A tyrosine on a loop of the target, a bacterial YdhG-like domain-containing protein, lies where two helices of a 73-residue minibinder meet its surface.

Target sequence: MPSKNTPPATVDEYIAQLPENVQQIMTKIRAVIKEAAPMAEEKISYGMAGYYLNGGLIWFGGYKKHIGIYPRTAGMVALKEVTAYKGTKGSVHFPLDEPMPYDLIRKIVETRVAENTKT

Starting binder: QSFEEMLHEAPMSEESLDELISLMILAQNGNPEEEFKKVDFSGFSPEDLSKFLKIFAAFVREKKAKEAAAANQ

Structure prediction before any mutation:
């Protein structure tokens, strides 16, 4: 769960506040995002790791039982693999007790980059 | 009080919070009124709905203020 006492100033600090097994997963997701969107600005926003590229690109957070990825868009839902995962209407949830689908997360980021770079 | 402080201090259900975060991201990129109309509130508790609406209103006010300040540059 995100800390309620002092918000982290950096994504490094945010990840460090999470349980060790979650830290490893979050670090790999961070690397996937940086590889797929190398020009994106990384900062803490909405209490979690946020990325900006021509506006809001992607957010991800570590929770008790899942990783949450925001926003949930029609382009993301068109990736049929995404529909296999439960979530909320606003977020795709990847359970921590299942293998983390880093290739799918990469596709999600690439979709968001395409959505934000259209003229 | 900033919308970010309100968000940090306002416990709400996972479903309500996820919807609010996604709404703010999409509204930041586009039209807040259009994105707001898409949200289905039928499952919200009265407490969560109240918090959601207050925080989103603050977010929109801050967005509009930033846009107005930029236009005066």
């Amino acid at each position: 769960m995100p800390s309620k006492n002092t918000p982290p100033a950096t994504v490094d600090e945010y990840i460090a506040q999470l349980p060790e097994n979650v830290q490893q997963i979050m670090t790999k997701i961070r690397a996937v995002i940086k590889e797929a969107a190398p020009m994106a600005e990384e900062k803490i926003s909405y209490g979690m790791a946020g990325y900006y590229l021509n506006g809001g690109l992607i957010w991800f957070g570590g929770y008790k039982k899942h990783i949450g990825i925001y926003p949930r868009t029609a382009g993301m839902v068109a990736l049929k693999e995404v529909t296999a995962y439960k979530g909320t209407k606003g977020s795709v949830h990847f359970p921590l007790d299942e293998p983390m689908p880093y290739d799918l997360i990469r596709k999600i980021v690439e979709t968001r980059v395409a959505e934000n770079t259209k003229t | 009080q900033s919308f970010e402080e309100m968000l940090h201090e306002a416990p709400m259900s996972e479903e309500s919070l996820d919807e609010l975060i996604s709404l703010m991201i999409l509204a930041q990129n586009g039209n807040p009124e259009e994105e707001f109309k898409k949200v289905d509130f039928s499952g919200f508790s009265p407490e969560d709905l109240s918090k959601f609406l207050k925080i989103f209103a603050a977010f929109v006010r801050e967005k509009k203020a930033k846009e107005a300040a930029a236009a005066n540059q």

All structures and outcomes here are computed predictions, and experiments might show something different.

That tyrosine is the target's Y46. Around it gather the binder's F3 and L7 from helix 1, and I21, M24 and I25 from helix 2. Helix 2 also crosses the target's strand residues M48, W59 and Y70, and its D18 forms hydrogen bonds with the target's Y70, T88 and H93. Each round mutates the current lead, the best design so far, beginning with this one.

In round 1, mutating I to W at position 25 is predicted to loosen the binder's grip. The isoleucine nestles among the target's Y46, G56, W59, Y70 and P71. Tryptophan keeps only W59 and P71 of these and reaches T73, while the binder shifts its position. The large ring probably cannot fit where the smaller side chain sits.

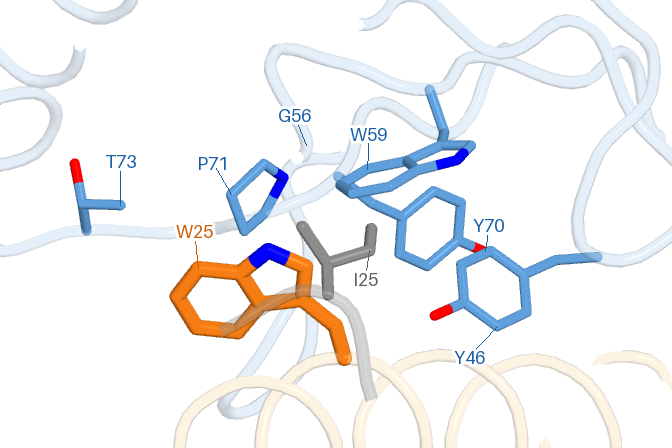
I to W at position 25, with the old side chain in gray, the new one in orange and target residues Y46, G56, W59, Y70, P71 and T73 in blue. Dashes in these pictures mark polar contacts in a single prediction; the text follows the consensus of the predictions, so the two can differ.

For round 2's variant, I to M at position 21, predicted binding deteriorates. Both side chains lie against the target's Y46, M48 and Y70, although elsewhere the binder's E14 loses touch with the target's H93. The local contacts do not explain the decline; a flexible methionine may cost more to hold in place than a branched side chain.

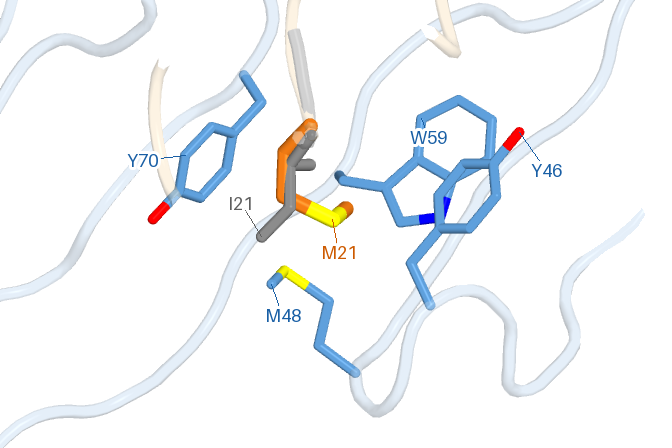
I to M at position 21, with the target's Y46, M48, W59 and Y70.

Round 3 sets L to F at position 7 against the current lead, and modelled binding is roughly tied. Phenylalanine rests on the target's Y46 as leucine does. An aromatic partner for the tyrosine apparently adds little here, and leucine stays.

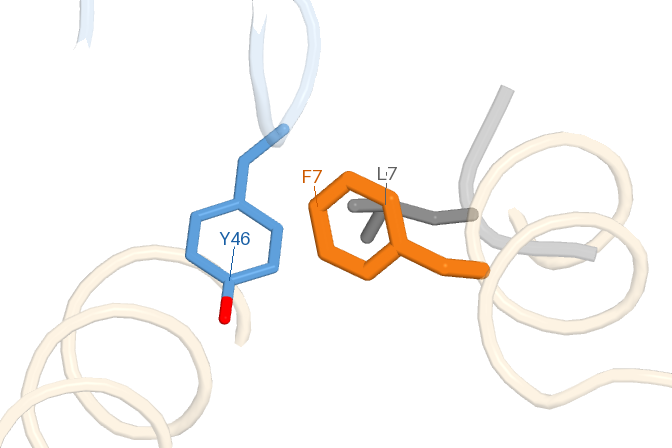
L to F at position 7, beside the target's Y46.

Introducing I to Y at position 25 in round 4 greatly loosens the predicted grip. The binder can no longer be placed reliably, so there are no new contacts to inspect. Together with the tryptophan result, this suggests that the space between the target's Y46, W59 and Y70 poorly accommodates a large aromatic ring.

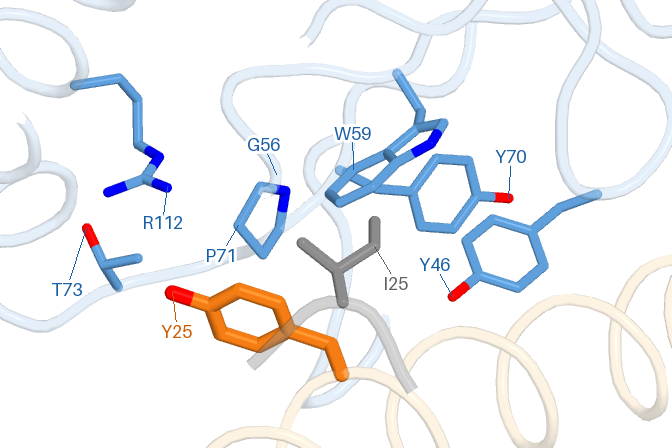
I to Y at position 25, with target residues including Y46, W59, Y70 and P71.

With D to A at position 18 and M to K at position 24, in round 5, binding is expected to deteriorate sharply. No dependable arrangement of the complex emerges. Alanine cannot make aspartate's hydrogen bonds to the target's Y70, T88 and H93, and lysine brings a charge to where methionine meets the target's Y46. Either change could be costly, and the pair does not separate them.

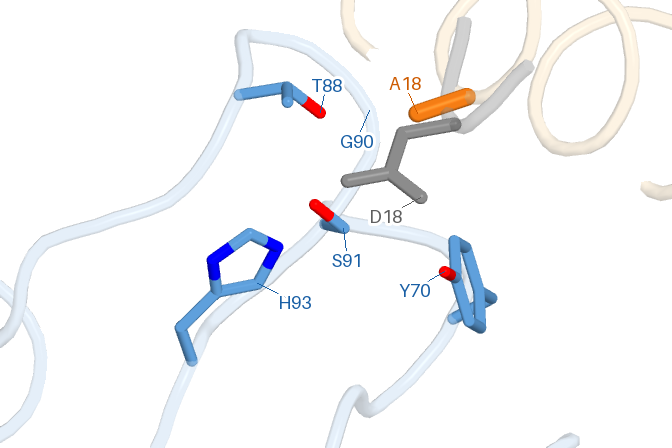
D to A at position 18, with the target's Y70, T88, G90, S91 and H93.

Round 6 compares L to K at position 7 with the current lead, and predicted binding comes out about even. Lysine has no lasting contact in place of leucine's with the target's Y46, and the binder's I21 also parts from that tyrosine. These contacts seem dispensable in this setting, but the mutation offers no gain and is not kept.

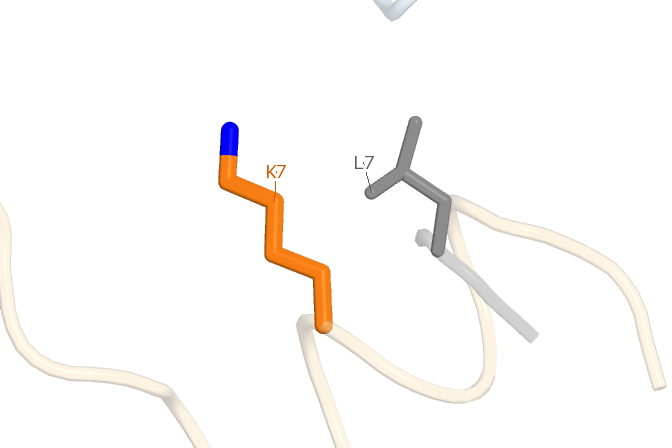
L to K at position 7, with the old binder laid onto the new pose and no target residue near enough to draw.

In round 7, grafting D to R at position 18 and E to N at position 19 onto the current lead weakens its modelled grip. Arginine reaches the target's Y63 and hydrogen-bonds to H66 and H93, giving up aspartate's bonds to Y70 and T88. Asparagine only grazes the target's T88, whereas glutamate lies against K89. The new polar contacts may be a poor substitute for the old, though neither mutation is tested alone.

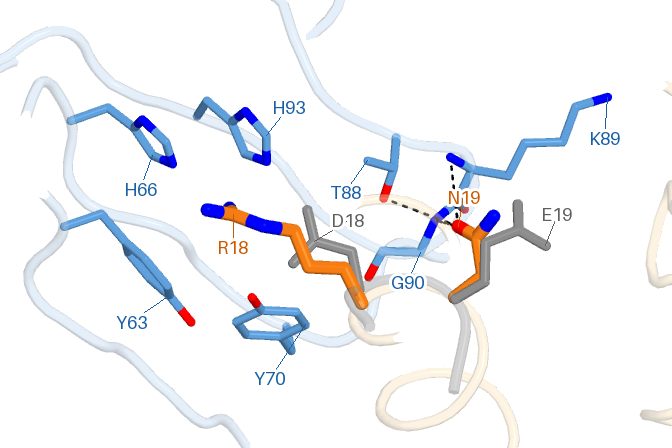
D to R at position 18 and E to N at position 19, with target residues including Y63, H66, Y70, T88, K89 and H93.

For L to E at position 7, in round 8, computed binding persists about unchanged. Like lysine, glutamate makes no regular contact with the target. The binder's E4 gains a hydrogen bond to the backbone of the target's G47, while the binder's E14, E15 and N29 lose contacts. Position 7 thus tolerates an aromatic ring or either charge, and the starting design remains the current lead.

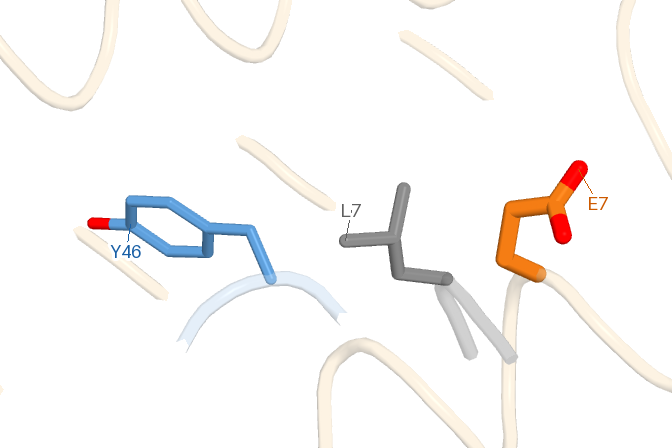
L to E at position 7, beside the target's Y46.

Round 9 weighs I to V at position 21 against the current lead, and the predicted advantage goes to the variant. Valine, one carbon smaller, keeps the target's M48 and Y70 but leaves Y46. The binder shifts: its E4 now hydrogen-bonds to the backbone of the target's Y46 and G47, and its H8 meets the target's T6, while some packing against the target's T88, G90 and H93 disappears. The gain may come from this reseating of helix 1. The variant becomes the current lead.

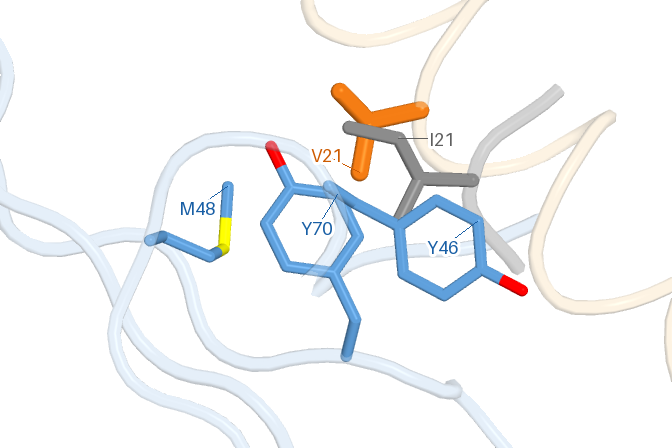
I to V at position 21, with the target's Y46, M48 and Y70.

Adding E to P at position 4 and S to R at position 22 in round 10 severely weakens the predicted grip. The binder's placement becomes uncertain. Proline cannot reproduce glutamate's hydrogen bonds to the target's Y46 and G47 backbone, and arginine needs far more room than the serine lying against the target's G90. Lost bonds, crowding or both could be responsible.

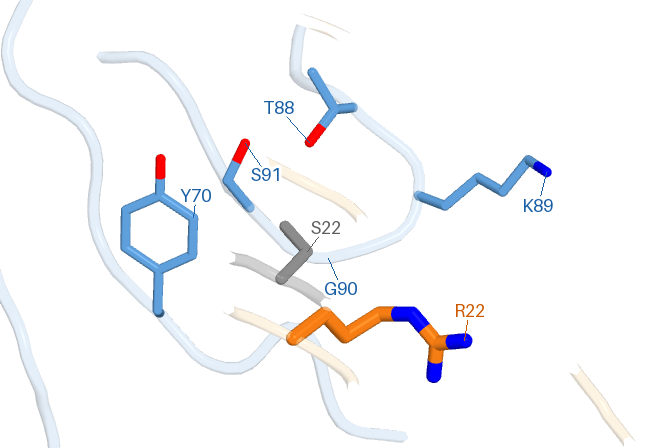
S to R at position 22, with the target's Y70, T88, K89, G90 and S91.

For round 11's variant, Q to G at position 28, binding is predicted to deteriorate. This helix 2 glutamine leans on the target's Y46 and hydrogen-bonds to it. Glycine does neither, and the binder's H8 also loses the target's T6. Because glycine favors a flexible backbone, it may additionally destabilize the helix.

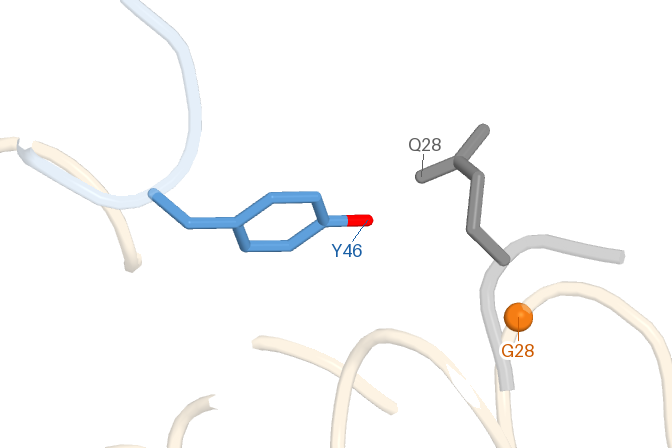
Q to G at position 28, beside the target's Y46.

Round 12 tries I to Y at position 25 again, now against the valine-bearing lead, and modelled binding strongly favors the current lead. Isoleucine here touches the target's Y46, W59 and Y70, while the tyrosine variant has no trustworthy bound position. A smaller side chain at position 21, one helical turn away, apparently does not make room for the ring.

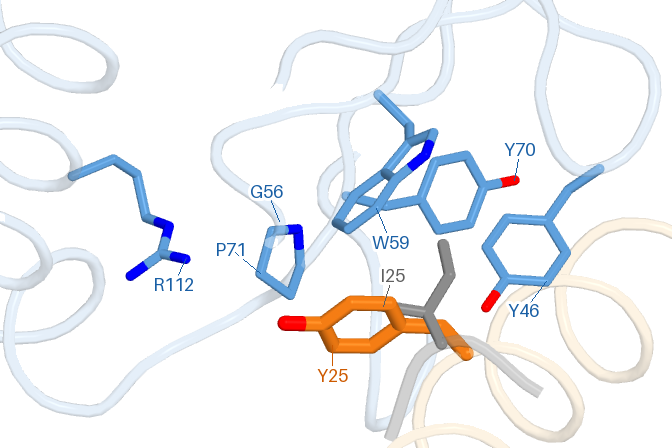
I to Y at position 25, with target residues including Y46, G56, W59 and Y70.

In round 13, introducing K to Q at position 38 leaves the predicted grip much the same. This helix 3 lysine has a backbone hydrogen bond with the target's K89, which glutamine merely brushes. The bond seems to contribute little, and lysine is retained.

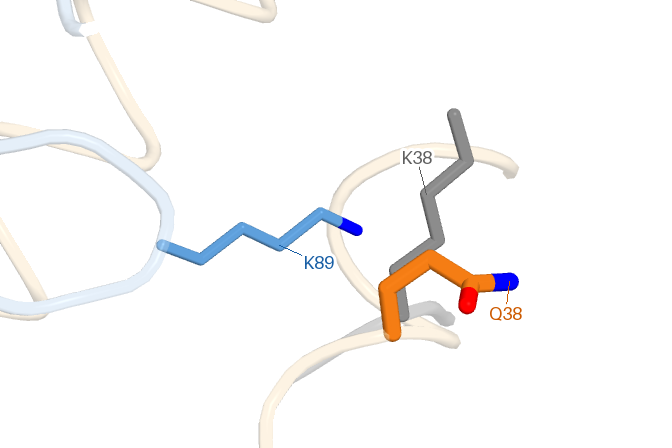
K to Q at position 38, beside the target's K89.

With N to E at position 29, in round 14, binding is expected to improve. In the current lead this helix 2 asparagine has no consistent partner, and glutamate only just reaches the target's G56. Meanwhile the binder's V21 gains contact with the target's Y46, and the binder's Q28 loses its hydrogen bond to it. These small changes do not clearly explain the improvement. E29 is carried forward.

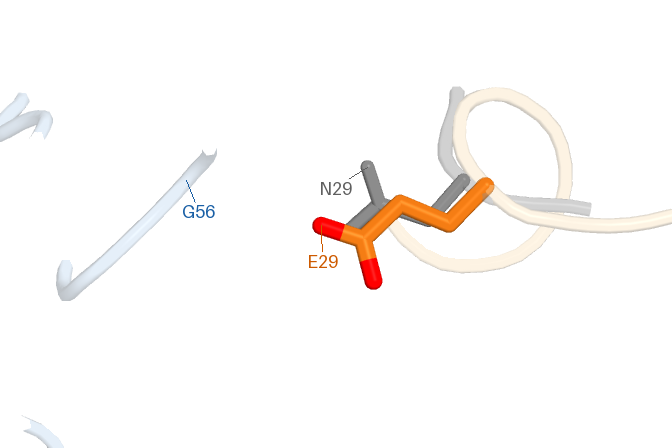
N to E at position 29, beside the target's G56.

Round 15 sets D to P at position 18 and F to H at position 59 against the current lead, which holds a large advantage in predicted binding. The variant cannot be positioned with any certainty. Proline removes the carboxylate that bonds to the target's Y70, S91 and H93, and may distort helix 2. Histidine puts a more polar ring in helix 4, where phenylalanine skims the target's Y46. Their separate effects are unknown.

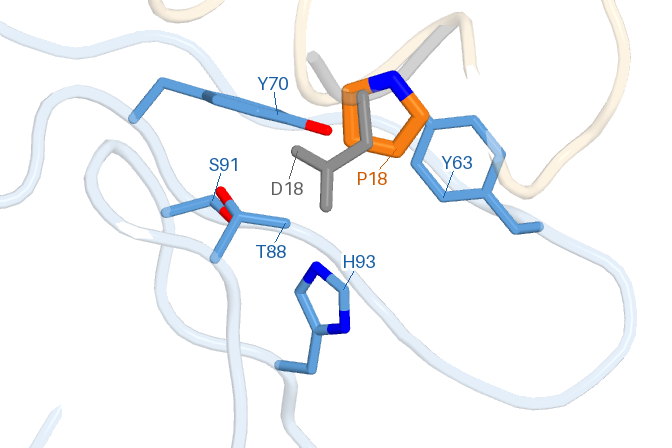
D to P at position 18, with the target's Y63, Y70, T88, S91 and H93.

Grafting E to Y at position 9 and V to I at position 21 onto the current lead in round 16 improves its modelled grip. In helix 1, a glutamate with no lasting target contact gives way to a tyrosine resting on the target's P7, a common pairing of aromatic and proline rings. Isoleucine meets the target's Y46, M48 and Y70, just as valine does. The added contact is a plausible source of the gain, but isoleucine could also suit this altered background. Both mutations are kept.

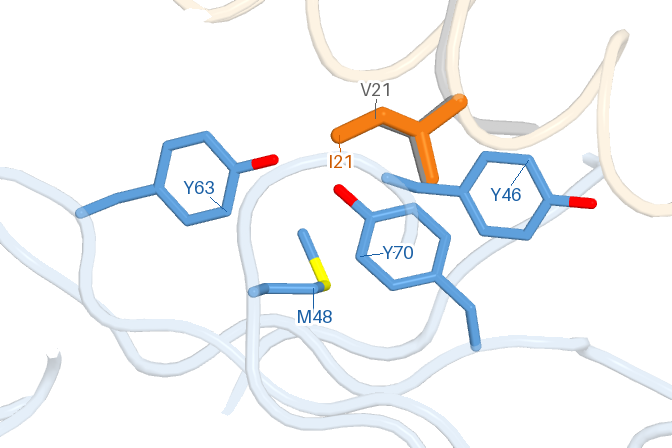
V to I at position 21, with the target's Y46, M48, Y63 and Y70.

For F to I at position 59, in round 17, computed binding deteriorates steeply. Phenylalanine's glancing contact with the target's Y46 vanishes, while the binder's E4 and I25 gain contacts with the target's Y46 and P71, respectively. The contacts do not account for so large a loss. Perhaps the ring supports the binder's own fold.

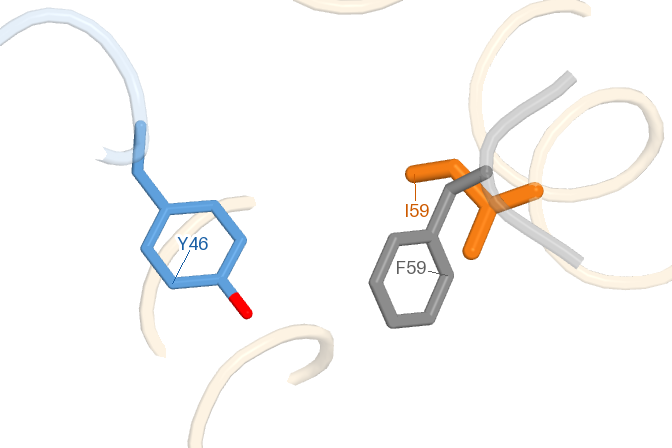
F to I at position 59, beside the target's Y46.

Round 18 compares Q to L at position 28 with the current lead, and predicted binding favors the lead. Both side chains only graze the target's Y46, and the binder's F59 now settles against that tyrosine, so the contacts offer no clear reason. Since glycine also fares worse, a polar side chain may suit this position.

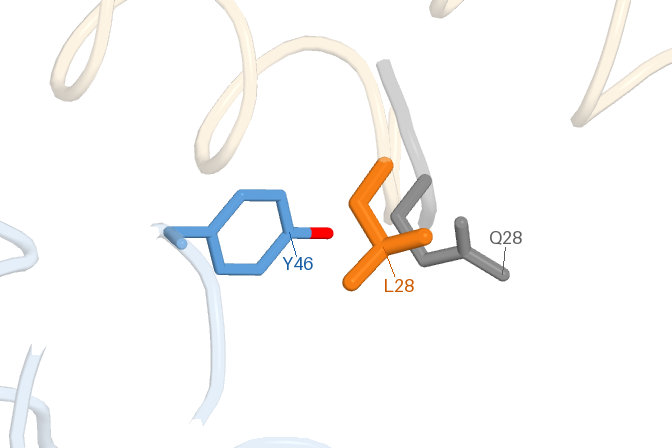
Q to L at position 28, beside the target's Y46.

The best design overall comes from round 16 and is predicted to bind far better than the start, with a confidently modelled interface. Position 21 has returned to isoleucine, so the net mutations are E to Y at position 9 and N to E at position 29.

Final binder: QSFEEMLHYAPMSEESLDELISLMILAQEGNPEEEFKKVDFSGFSPEDLSKFLKIFAAFVREKKAKEAAAANQ

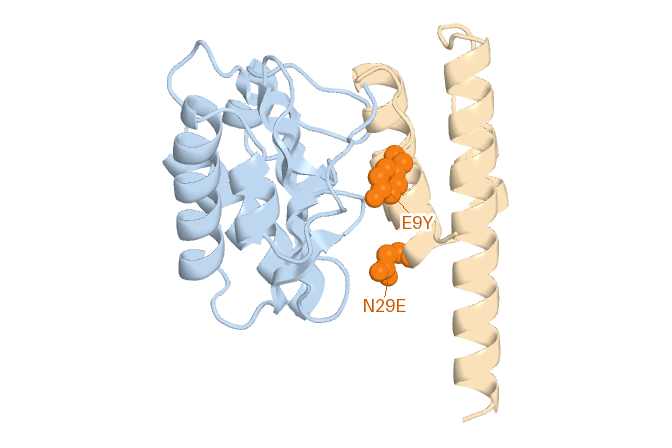
The whole final complex, with the target in pale blue, the binder in pale orange and the side chains that differ from the start as orange spheres.

Against this target, the predictions favor a helix that lays compact, branched hydrophobic side chains on the target's Y46, M48, W59 and Y70: isoleucine at binder position 25, and isoleucine or valine at 21. The binder's F3 and M24 add cover for the target's Y46. Beside this patch, the favored design keeps aspartate at 18, bonded to the target's Y70, T88, S91 and H93, and a small serine at 22, although both positions are changed only alongside other mutations.

On helix 1, the favored arrangement has the binder's E4 bonding to the backbone of the target's Y46 loop, and the binder's H8 and Y9 meeting the target's N-terminal segment around P7. The predictions also prefer glutamine at binder position 28, glutamate at 29 and phenylalanine at 59 despite their faint contacts, whereas positions 7 and 38 tolerate the substitutions tried. They argue against large aromatic rings at 25, methionine at 21, glycine or leucine at 28 and isoleucine at 59, and, on the weaker evidence of paired mutations, against proline at 4 or giving up the aspartate at 18.